The target was a chemotaxis protein from Actinomycetes, possibly a single domain of it.

Target sequence: MGLFKISRSPQAQAERDLKIGGRTSHRSLRELQDQLHAVGDLGLDLDETVRSPSQRQKVDIATLLKALTIATETAEQALAEVIALRQALEGP

Starting minibinder sequence: SLAEVRRFRRLTLERAEELAEVADGASSEEVQELGDDFDDELREEFGVEDDPIVRLALEPVMFVLQVIVRYIALRND

Modelled complex:
Amino acid sequence: MGLFKISRSPQAQAERDLKIGGRTSHRSLRELQDQLHAVGDLGLDLDETVRSPSQRQKVDIATLLKALTIATETAEQALAEVIALRQALEGP
Amino acid sequence: SLAEVRRFRRLTLERAEELAEVADGASSEEVQELGDDFDDELREEFGVEDDPIVRLALEPVMFVLQVIVRYIALRND
Repeated sequence: MGLFKISRSPQAQAERDLKIGGRTSHRSLRELQDQLHAVGDLGLDLDETVRSPSQRQKVDIATLLKALTIATETAEQALAEVIALRQALEGP
Repeated sequence: SLAEVRRFRRLTLERAEELAEVADGASSEEVQELGDDFDDELREEFGVEDDPIVRLALEPVMFVLQVIVRYIALRND
């Protein structure tokens, strides 16, 4: 068990993984990559806010829970779209 | 599968609510231990390391969860 692990470049890592699986990218897959990238940016901005003592006072747990809800809804939507794309590409 | 993602969402939000409930009462060490245990649980249960698509979708969620843990720990210091 280690310290709480924070990915330091979630956007770059996510982009590499998507390229491996999506060389023939559908337009909707590119949009999902952008949405996940935006969620990663939100997380980085929140982390910077939390680490700053003066900025931390301006945020509360309810706001962070909302951000988590948005992130989980985006992930759910992204995986649903990938599953649908895989089914369409398998064919009969 | 979608069922696994929905279960991930529910478990993540439940654990975040638990962390929020201890925000004023737990030491920063207790909060960090809970966060580490939860991170390990999520990664193991949902195979984040085994499927690059799952990792792509869930990594930002796990990062935001880590930010919540940091917030609580820093507030409790």

All structures and binding effects were predicted from computer models, and none was measured.

## Variant 1: Gly35→Leu

The starting design served as the first baseline. Gly35, in the binder's second helix, had no steady contact with the target. Replacing it with leucine reduced predicted binding. Leu35 made no steady contact either, and although binder Val54 and Leu56 gained packing against target Leu79 and Gln33, respectively, the contacts did not explain the decline.

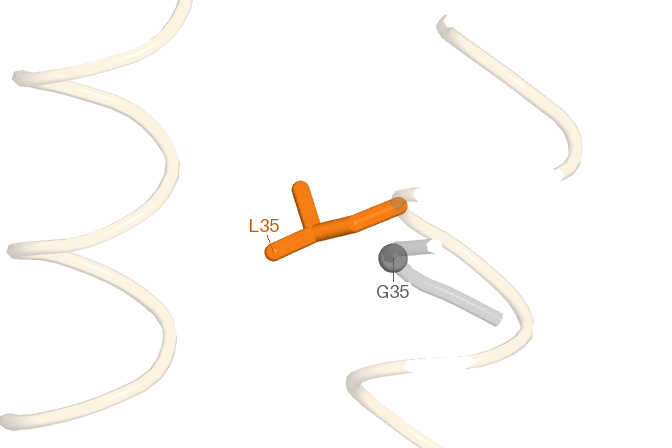
Gly35→Leu with the old binder laid onto the new pose, the old residue in gray and the new in orange; target residues, blue in the close-ups, are too distant to appear here. Dashes in these pictures mark polar contacts in a single prediction; only those that persist from model to model count as bonds in the text.

## Variant 2: Glu59→Leu and Leu65→Arg

Both mutations lay in the binder's third helix, where Glu59 had no steady target contact and Leu65 only grazed target Leu68. Computed binding fell sharply. Leu59 stayed off the interface, and Arg65 grazed the same leucine. A charge beside a nonpolar surface may have been costly, but the two mutations were not separated.

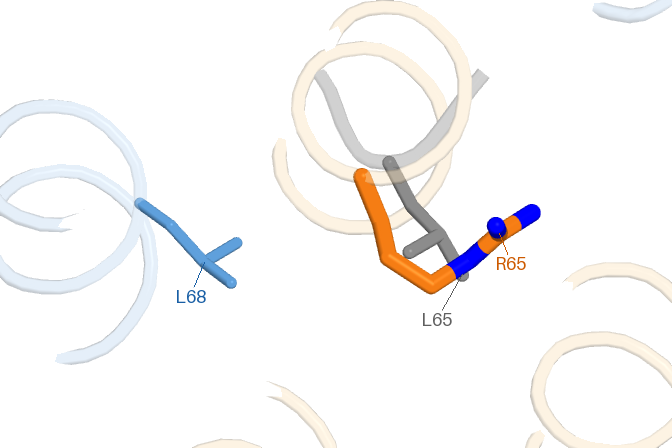
Leu65→Arg beside target Leu68.

## Variant 3: Val31→Ile and Ile53→Thr

Binder Val31, in the second helix, had no steady target contact, while Ile53, early in the third, packed against target Val82. The predicted effect was positive, and this variant became the baseline. Ile31 remained off the interface. Thr53 kept the Val82 contact and added a hydrogen bond to target Arg86, and binder Arg9 gained one to target Thr72. With both a methyl and a hydroxyl group, threonine plausibly suited a site between nonpolar and charged residues, although its contribution was not isolated.

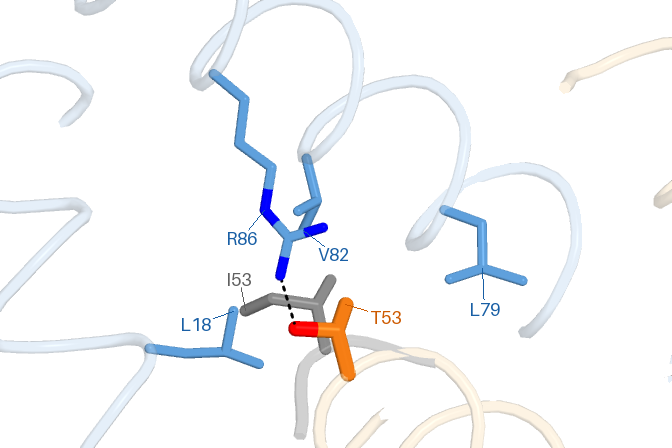
Ile53→Thr with target Leu18, Leu79, Val82 and Arg86.

## Variant 4: Thr53→Ile and Tyr71→Phe

This variant reversed the mutation at binder position 53, next to target Val82 and Arg86, and removed the hydroxyl of binder Tyr71. That third-helix tyrosine packed against target Val50, Arg56, Val59, Asp60, Ile61 and Leu64 and hydrogen-bonded to the Val59 backbone. The variant was predicted to bind worse. Both new side chains preserved the packing, but the hydrogen bonds to Arg86 and Val59 disappeared, as did the one from binder Arg9 to target Thr72. Losing either hydroxyl, or both, could have been responsible.

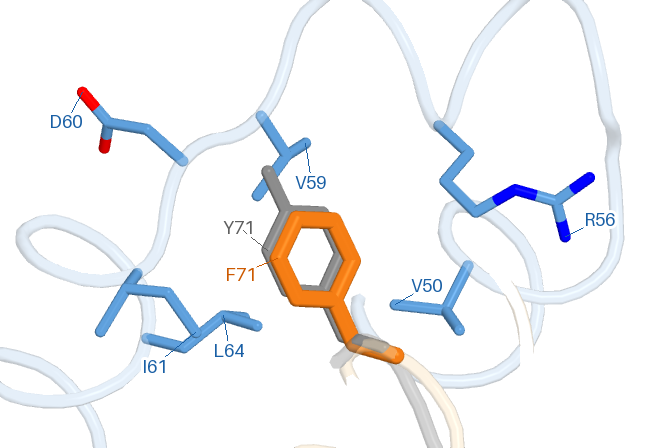
Tyr71→Phe among target Val50, Arg56, Val59, Asp60, Ile61 and Leu64.

## Variant 5: Ala16→Ile

Ala16, in the binder's first helix, lightly touched target Leu65 and Leu68. With isoleucine there, predicted binding was greatly reduced. Ile16 packed against both leucines and target Thr69, but contacts shifted along the helix. Binder Phe8 gained packing, whereas Arg6 lost a salt bridge to target Glu76 and Arg9 lost its contacts with target Thr72. The branched side chain probably needed more room than the site offered.

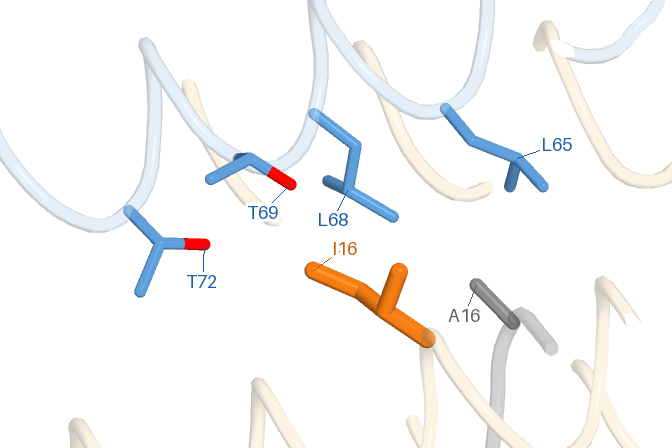
Ala16→Ile with target Leu65, Leu68, Thr69 and Thr72.

## Variant 6: Arg43→Phe

Binder Arg43, in the second helix, made no steady contact with the target. Computed binding went down on its mutation to phenylalanine. Phe43 also lacked a steady contact, while binder Arg9 lost its hydrogen bond to target Thr72 and binder Leu13 no longer packed against target Leu68. The effect may have been indirect, through the arrangement of the binder's helices.

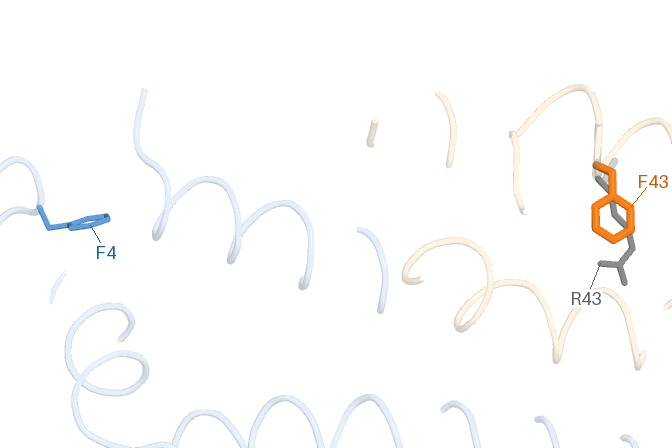
Arg43→Phe with target Phe4.

## Variant 7: Ala16→Phe and Arg43→Phe

Phenylalanine replaced both binder Ala16, at the fringe of target Leu65 and Leu68, and Arg43, which lay off the interface. The predicted effect was strongly negative. Phe16 reached target Ile61, Leu64, Leu65 and Leu68, and Phe43 again had no steady partner. Binder Leu13, Phe63 and Val64 lost packing against target Thr69, Asp47 and Ala67, respectively. The decline was greater than with Arg43→Phe alone, suggesting that phenylalanine, like isoleucine, crowded position 16 despite making more contacts.

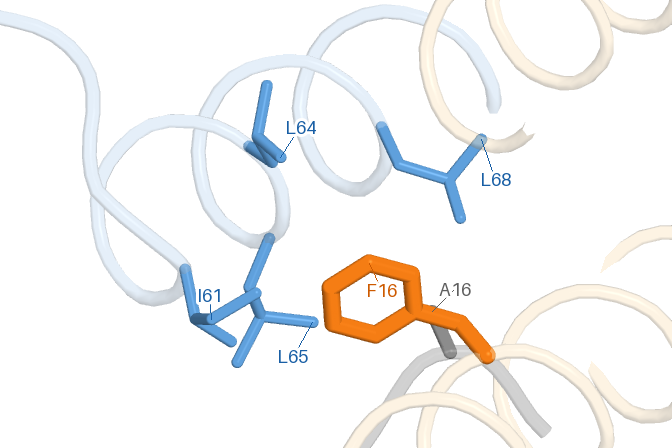
Ala16→Phe with target Ile61, Leu64, Leu65 and Leu68.

## Variant 8: Leu56→Ser and Leu74→Glu

In the binder's third helix, Leu56 packed against target Leu36, and Leu74 against target Val50 and Arg56. Predicted binding was reduced for the double mutant. Ser56 hardly reached Leu36, while Glu74 formed a salt bridge with Arg56 but gave up Val50. The new ion pair apparently did not make up for the lost nonpolar packing, although the cost could not be assigned to either site.

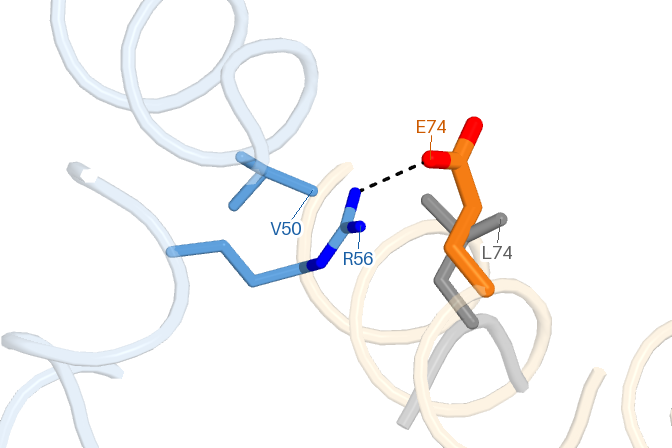
Leu74→Glu with target Val50 and Arg56.

## Variant 9: Asp51→Ile and Ala57→Ile

Binder Asp51, in the loop before the third helix, formed a salt bridge with target Arg86, and Ala57, within that helix, packed against target Leu79. This variant was predicted to bind much worse. Ile51 could not form the salt bridge and only brushed Arg86. Ile57 contacted target Leu36, Ala75, Ala78 and Leu79, while binder Arg6 and Arg9 lost polar contacts with target Glu76 and Thr72. The missing charge, crowding at position 57, or both may have caused the drop.

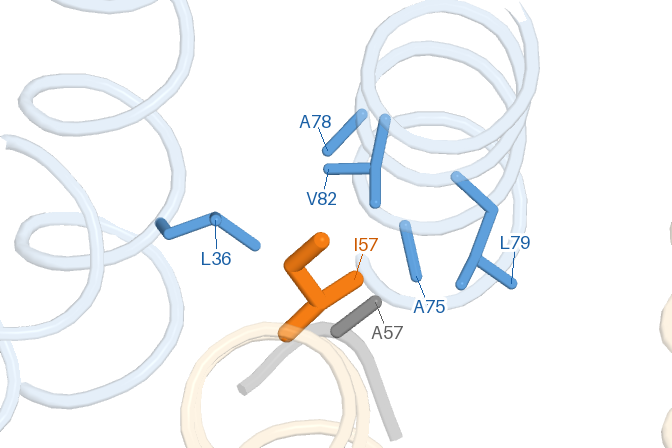
Ala57→Ile among target Leu36, Ala75, Ala78, Leu79 and Val82.

## Variant 10: Leu65→Ala

Binder Leu65, which made only marginal contact with target Leu68, was shortened to alanine. Computed binding went down steeply. Ala65 kept the marginal contact, and the changes elsewhere, mostly gains in packing, offered little explanation. The leucine may have supported the binder's own core or the edge of the interface, which would also fit the result for the variant carrying arginine there.

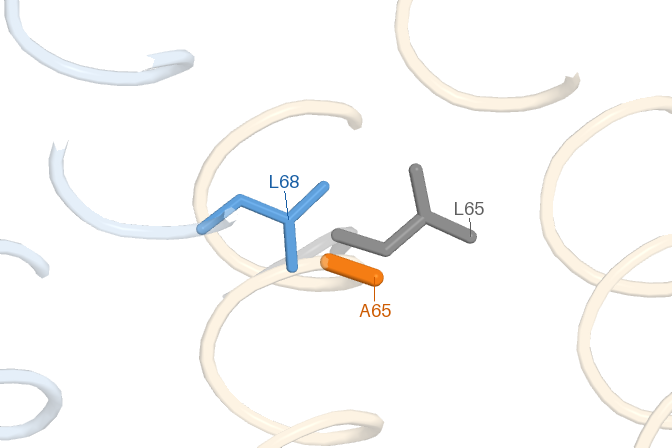
Leu65→Ala beside target Leu68.

## Variant 11: Ile68→Trp and Tyr71→Phe

Binder Ile68 packed against target Leu64 and Leu68, one helical turn from Tyr71 and its hydrogen bond to the backbone of target Val59. Mutating both greatly reduced predicted binding. The complex could not be modelled with confidence, so no new contacts could be assigned. Phe71 had preserved its packing in variant 4, making the bulky tryptophan the likelier source of disruption, though it was not tested alone.

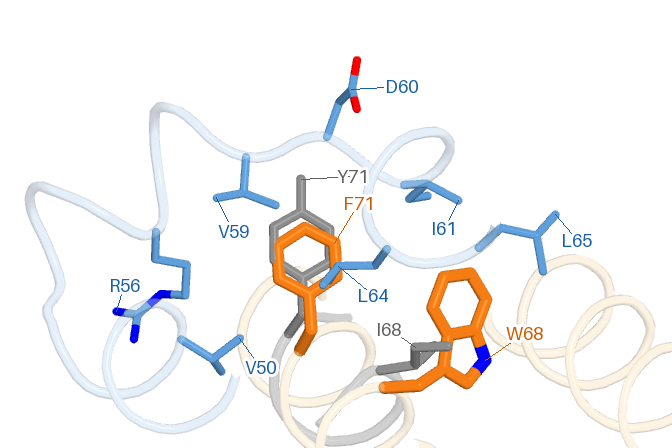
Ile68→Trp and Tyr71→Phe with target Val50, Arg56, Val59, Asp60, Ile61, Leu64 and Leu65.

## Variant 12: Val61→Ala

Val61, midway along the binder's third helix, packed against target Ala71 and Thr72. Alanine greatly improved predicted binding, and the mutation was carried into the baseline. Ala61 retained both contacts, and binder Val5, Phe8 and Val54 gained packing against target Ala80, Ala75 and Leu79, respectively. The smaller side chain, which also favors helix formation more than valine does, probably let the helices settle together. The Arg6–Glu76 salt bridge and Arg9–Thr72 hydrogen bond from binder to target were lost here too, so their loss alone was unlikely to explain the earlier declines.

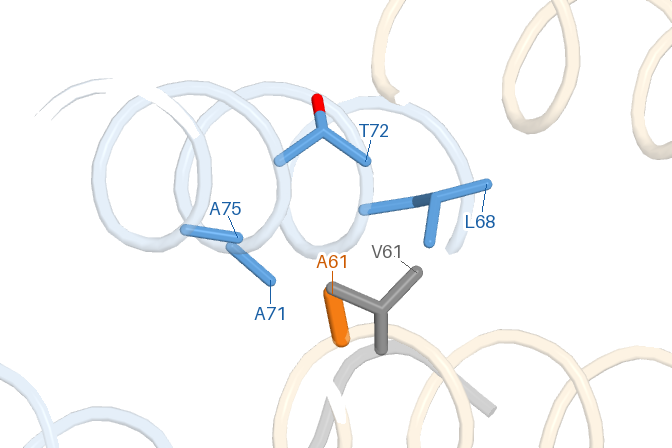
Val61→Ala with target Leu68, Ala71, Thr72 and Ala75.

## Variant 13: Phe63→His and Arg70→Ala

In the binder's third helix, Phe63 lay against target Gly43, Leu44 and Asp47. Arg70 formed a salt bridge with Asp47 and packed against target Val50 and the like-charged Arg51. Predicted binding was essentially unchanged, and the baseline was kept. His63 preserved the packing and hydrogen-bonded to Asp47, while Ala70 only skimmed Val50 and Arg51. The lost salt bridge may have been offset by the new hydrogen bond or by relief of charge repulsion.

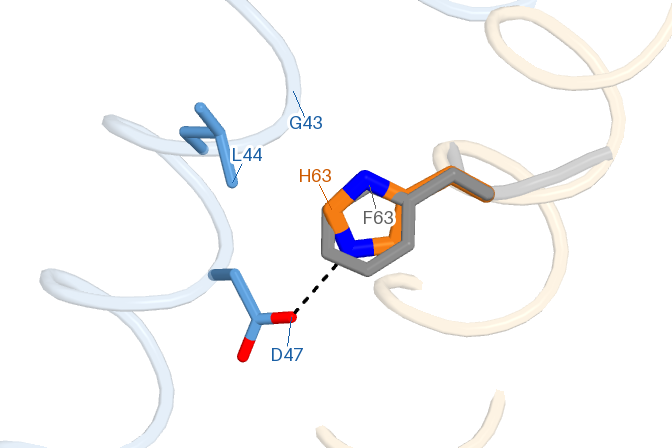
Phe63→His with target Gly43, Leu44 and Asp47.

## Variant 14: Pro60→Lys

Pro60, in the binder's third helix, rested against target Val39. The predicted effect of lysine at this position was negative. Lys60 contacted target Leu36 and Gly40 instead and found no salt-bridge partner. Packing along the first helix rearranged, and binder Thr53 lost its contact with target Val82. A long, charged side chain probably suited this nonpolar patch less well than the compact proline ring.

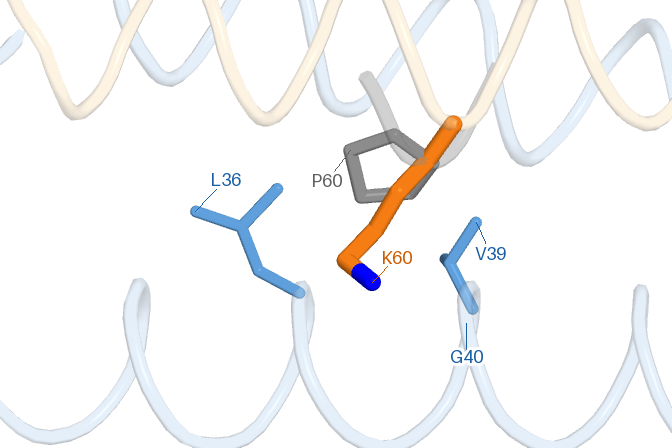
Pro60→Lys with target Leu36, Val39 and Gly40.

## Variant 15: Phe63→His

Binder Phe63, next to target Gly43, Leu44 and Asp47, was now mutated on its own. Computed binding stayed about level, and the mutation was not retained. His63 again kept the packing and hydrogen-bonded to Asp47, a bond that may have only repaid the cost of removing water from a polar ring. The similar result for variant 13 suggested that Arg70 contributed little overall, at least alongside His63.

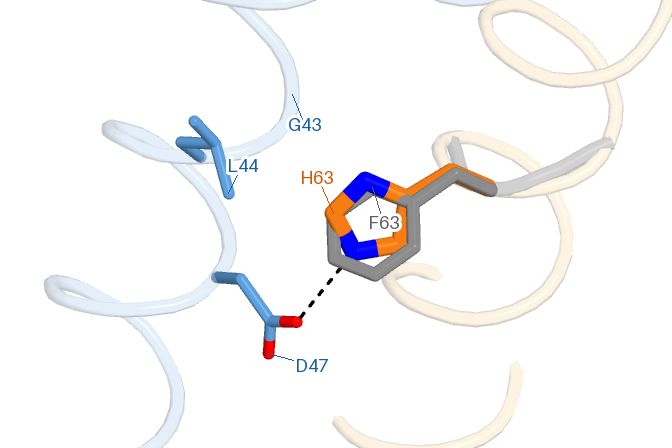
Phe63→His as a single mutation, with target Gly43, Leu44 and Asp47.

## Variant 16: Val54→Leu

Val54, near the start of the binder's third helix, packed against target Leu79. The leucine variant was predicted to bind about as well as the baseline and did not replace it. Leu54 made the same contact and no others, suggesting room for either nonpolar side chain.

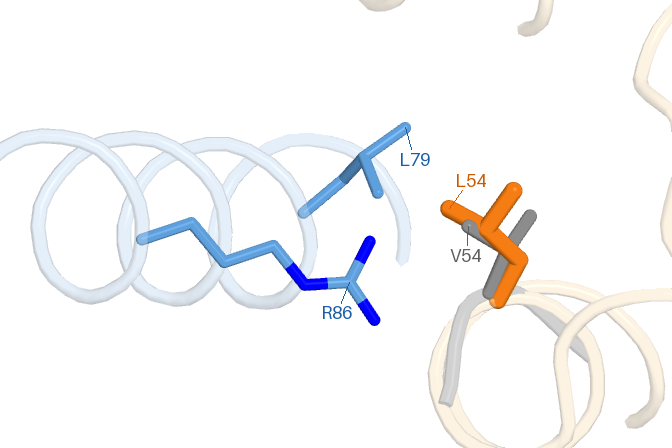
Val54→Leu with target Leu79 and Arg86.

## Variant 17: Arg6→His

In the current baseline, Arg6 in the binder's first helix only brushed target Glu76. Histidine had no appreciable predicted effect and was not adopted. His6 was just as peripheral, so the position probably added little to the interface.

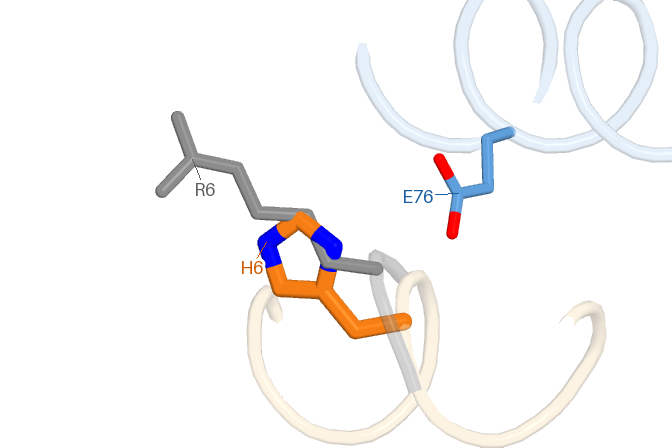
Arg6→His beside target Glu76.

## Final design and target preferences

The best design was variant 12, carrying Val31→Ile, Ile53→Thr and Val61→Ala. It was predicted to bind much better than the starting design, with a confidently modelled interface.

Final sequence: SLAEVRRFRRLTLERAEELAEVADGASSEEIQELGDDFDDELREEFGVEDDPTVRLALEPAMFVLQVIVRYIALRND

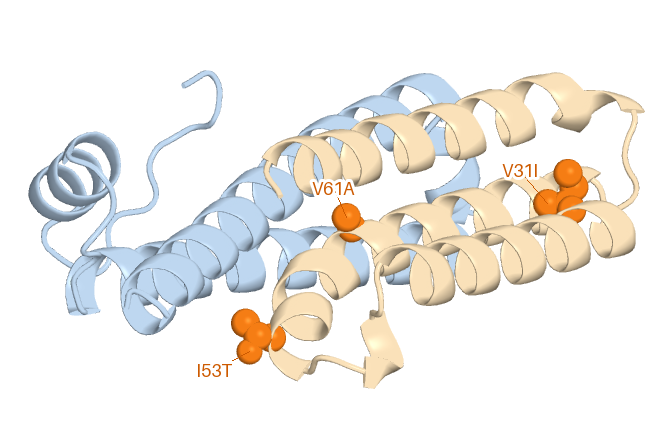
The final complex, with the target in pale blue, the binder in pale orange and side chains that differ from the start as orange spheres.

The modelled interface rested on the binder's first and third helices. Nonpolar binder Val64, Val67, Ile68, Ile72 and Leu74 covered target Leu46, Val50, Ile61, Leu64 and Leu68, while Val5, Phe8, Val54 and Leu58 met the stretch from target Ala75 to Ala80. Binder Tyr71 contributed broad aromatic packing and a backbone hydrogen bond. Charge pairing joined binder Arg9 to target Glu73 and Glu76, and binder Asp51 to target Arg86. Thr53 packed against target Val82, although its hydrogen bond to Arg86 was absent from the final model.

Above all, the predictions favored a close fit, with alanine at binder positions 61 and 16, proline at 60 and leucine at 65. Evidence from paired mutations more tentatively favored Asp51, Thr53, Ala57, Ile68, Tyr71 and leucines at 56 and 74. Position 63 accepted phenylalanine or histidine, 54 valine or leucine, and 6 arginine or histidine. The predictions argued against adding bulk where the helices met closely, placing charge against nonpolar patches, and introducing large hydrophobic residues at binder positions 35 and 43, even though these lay off the interface.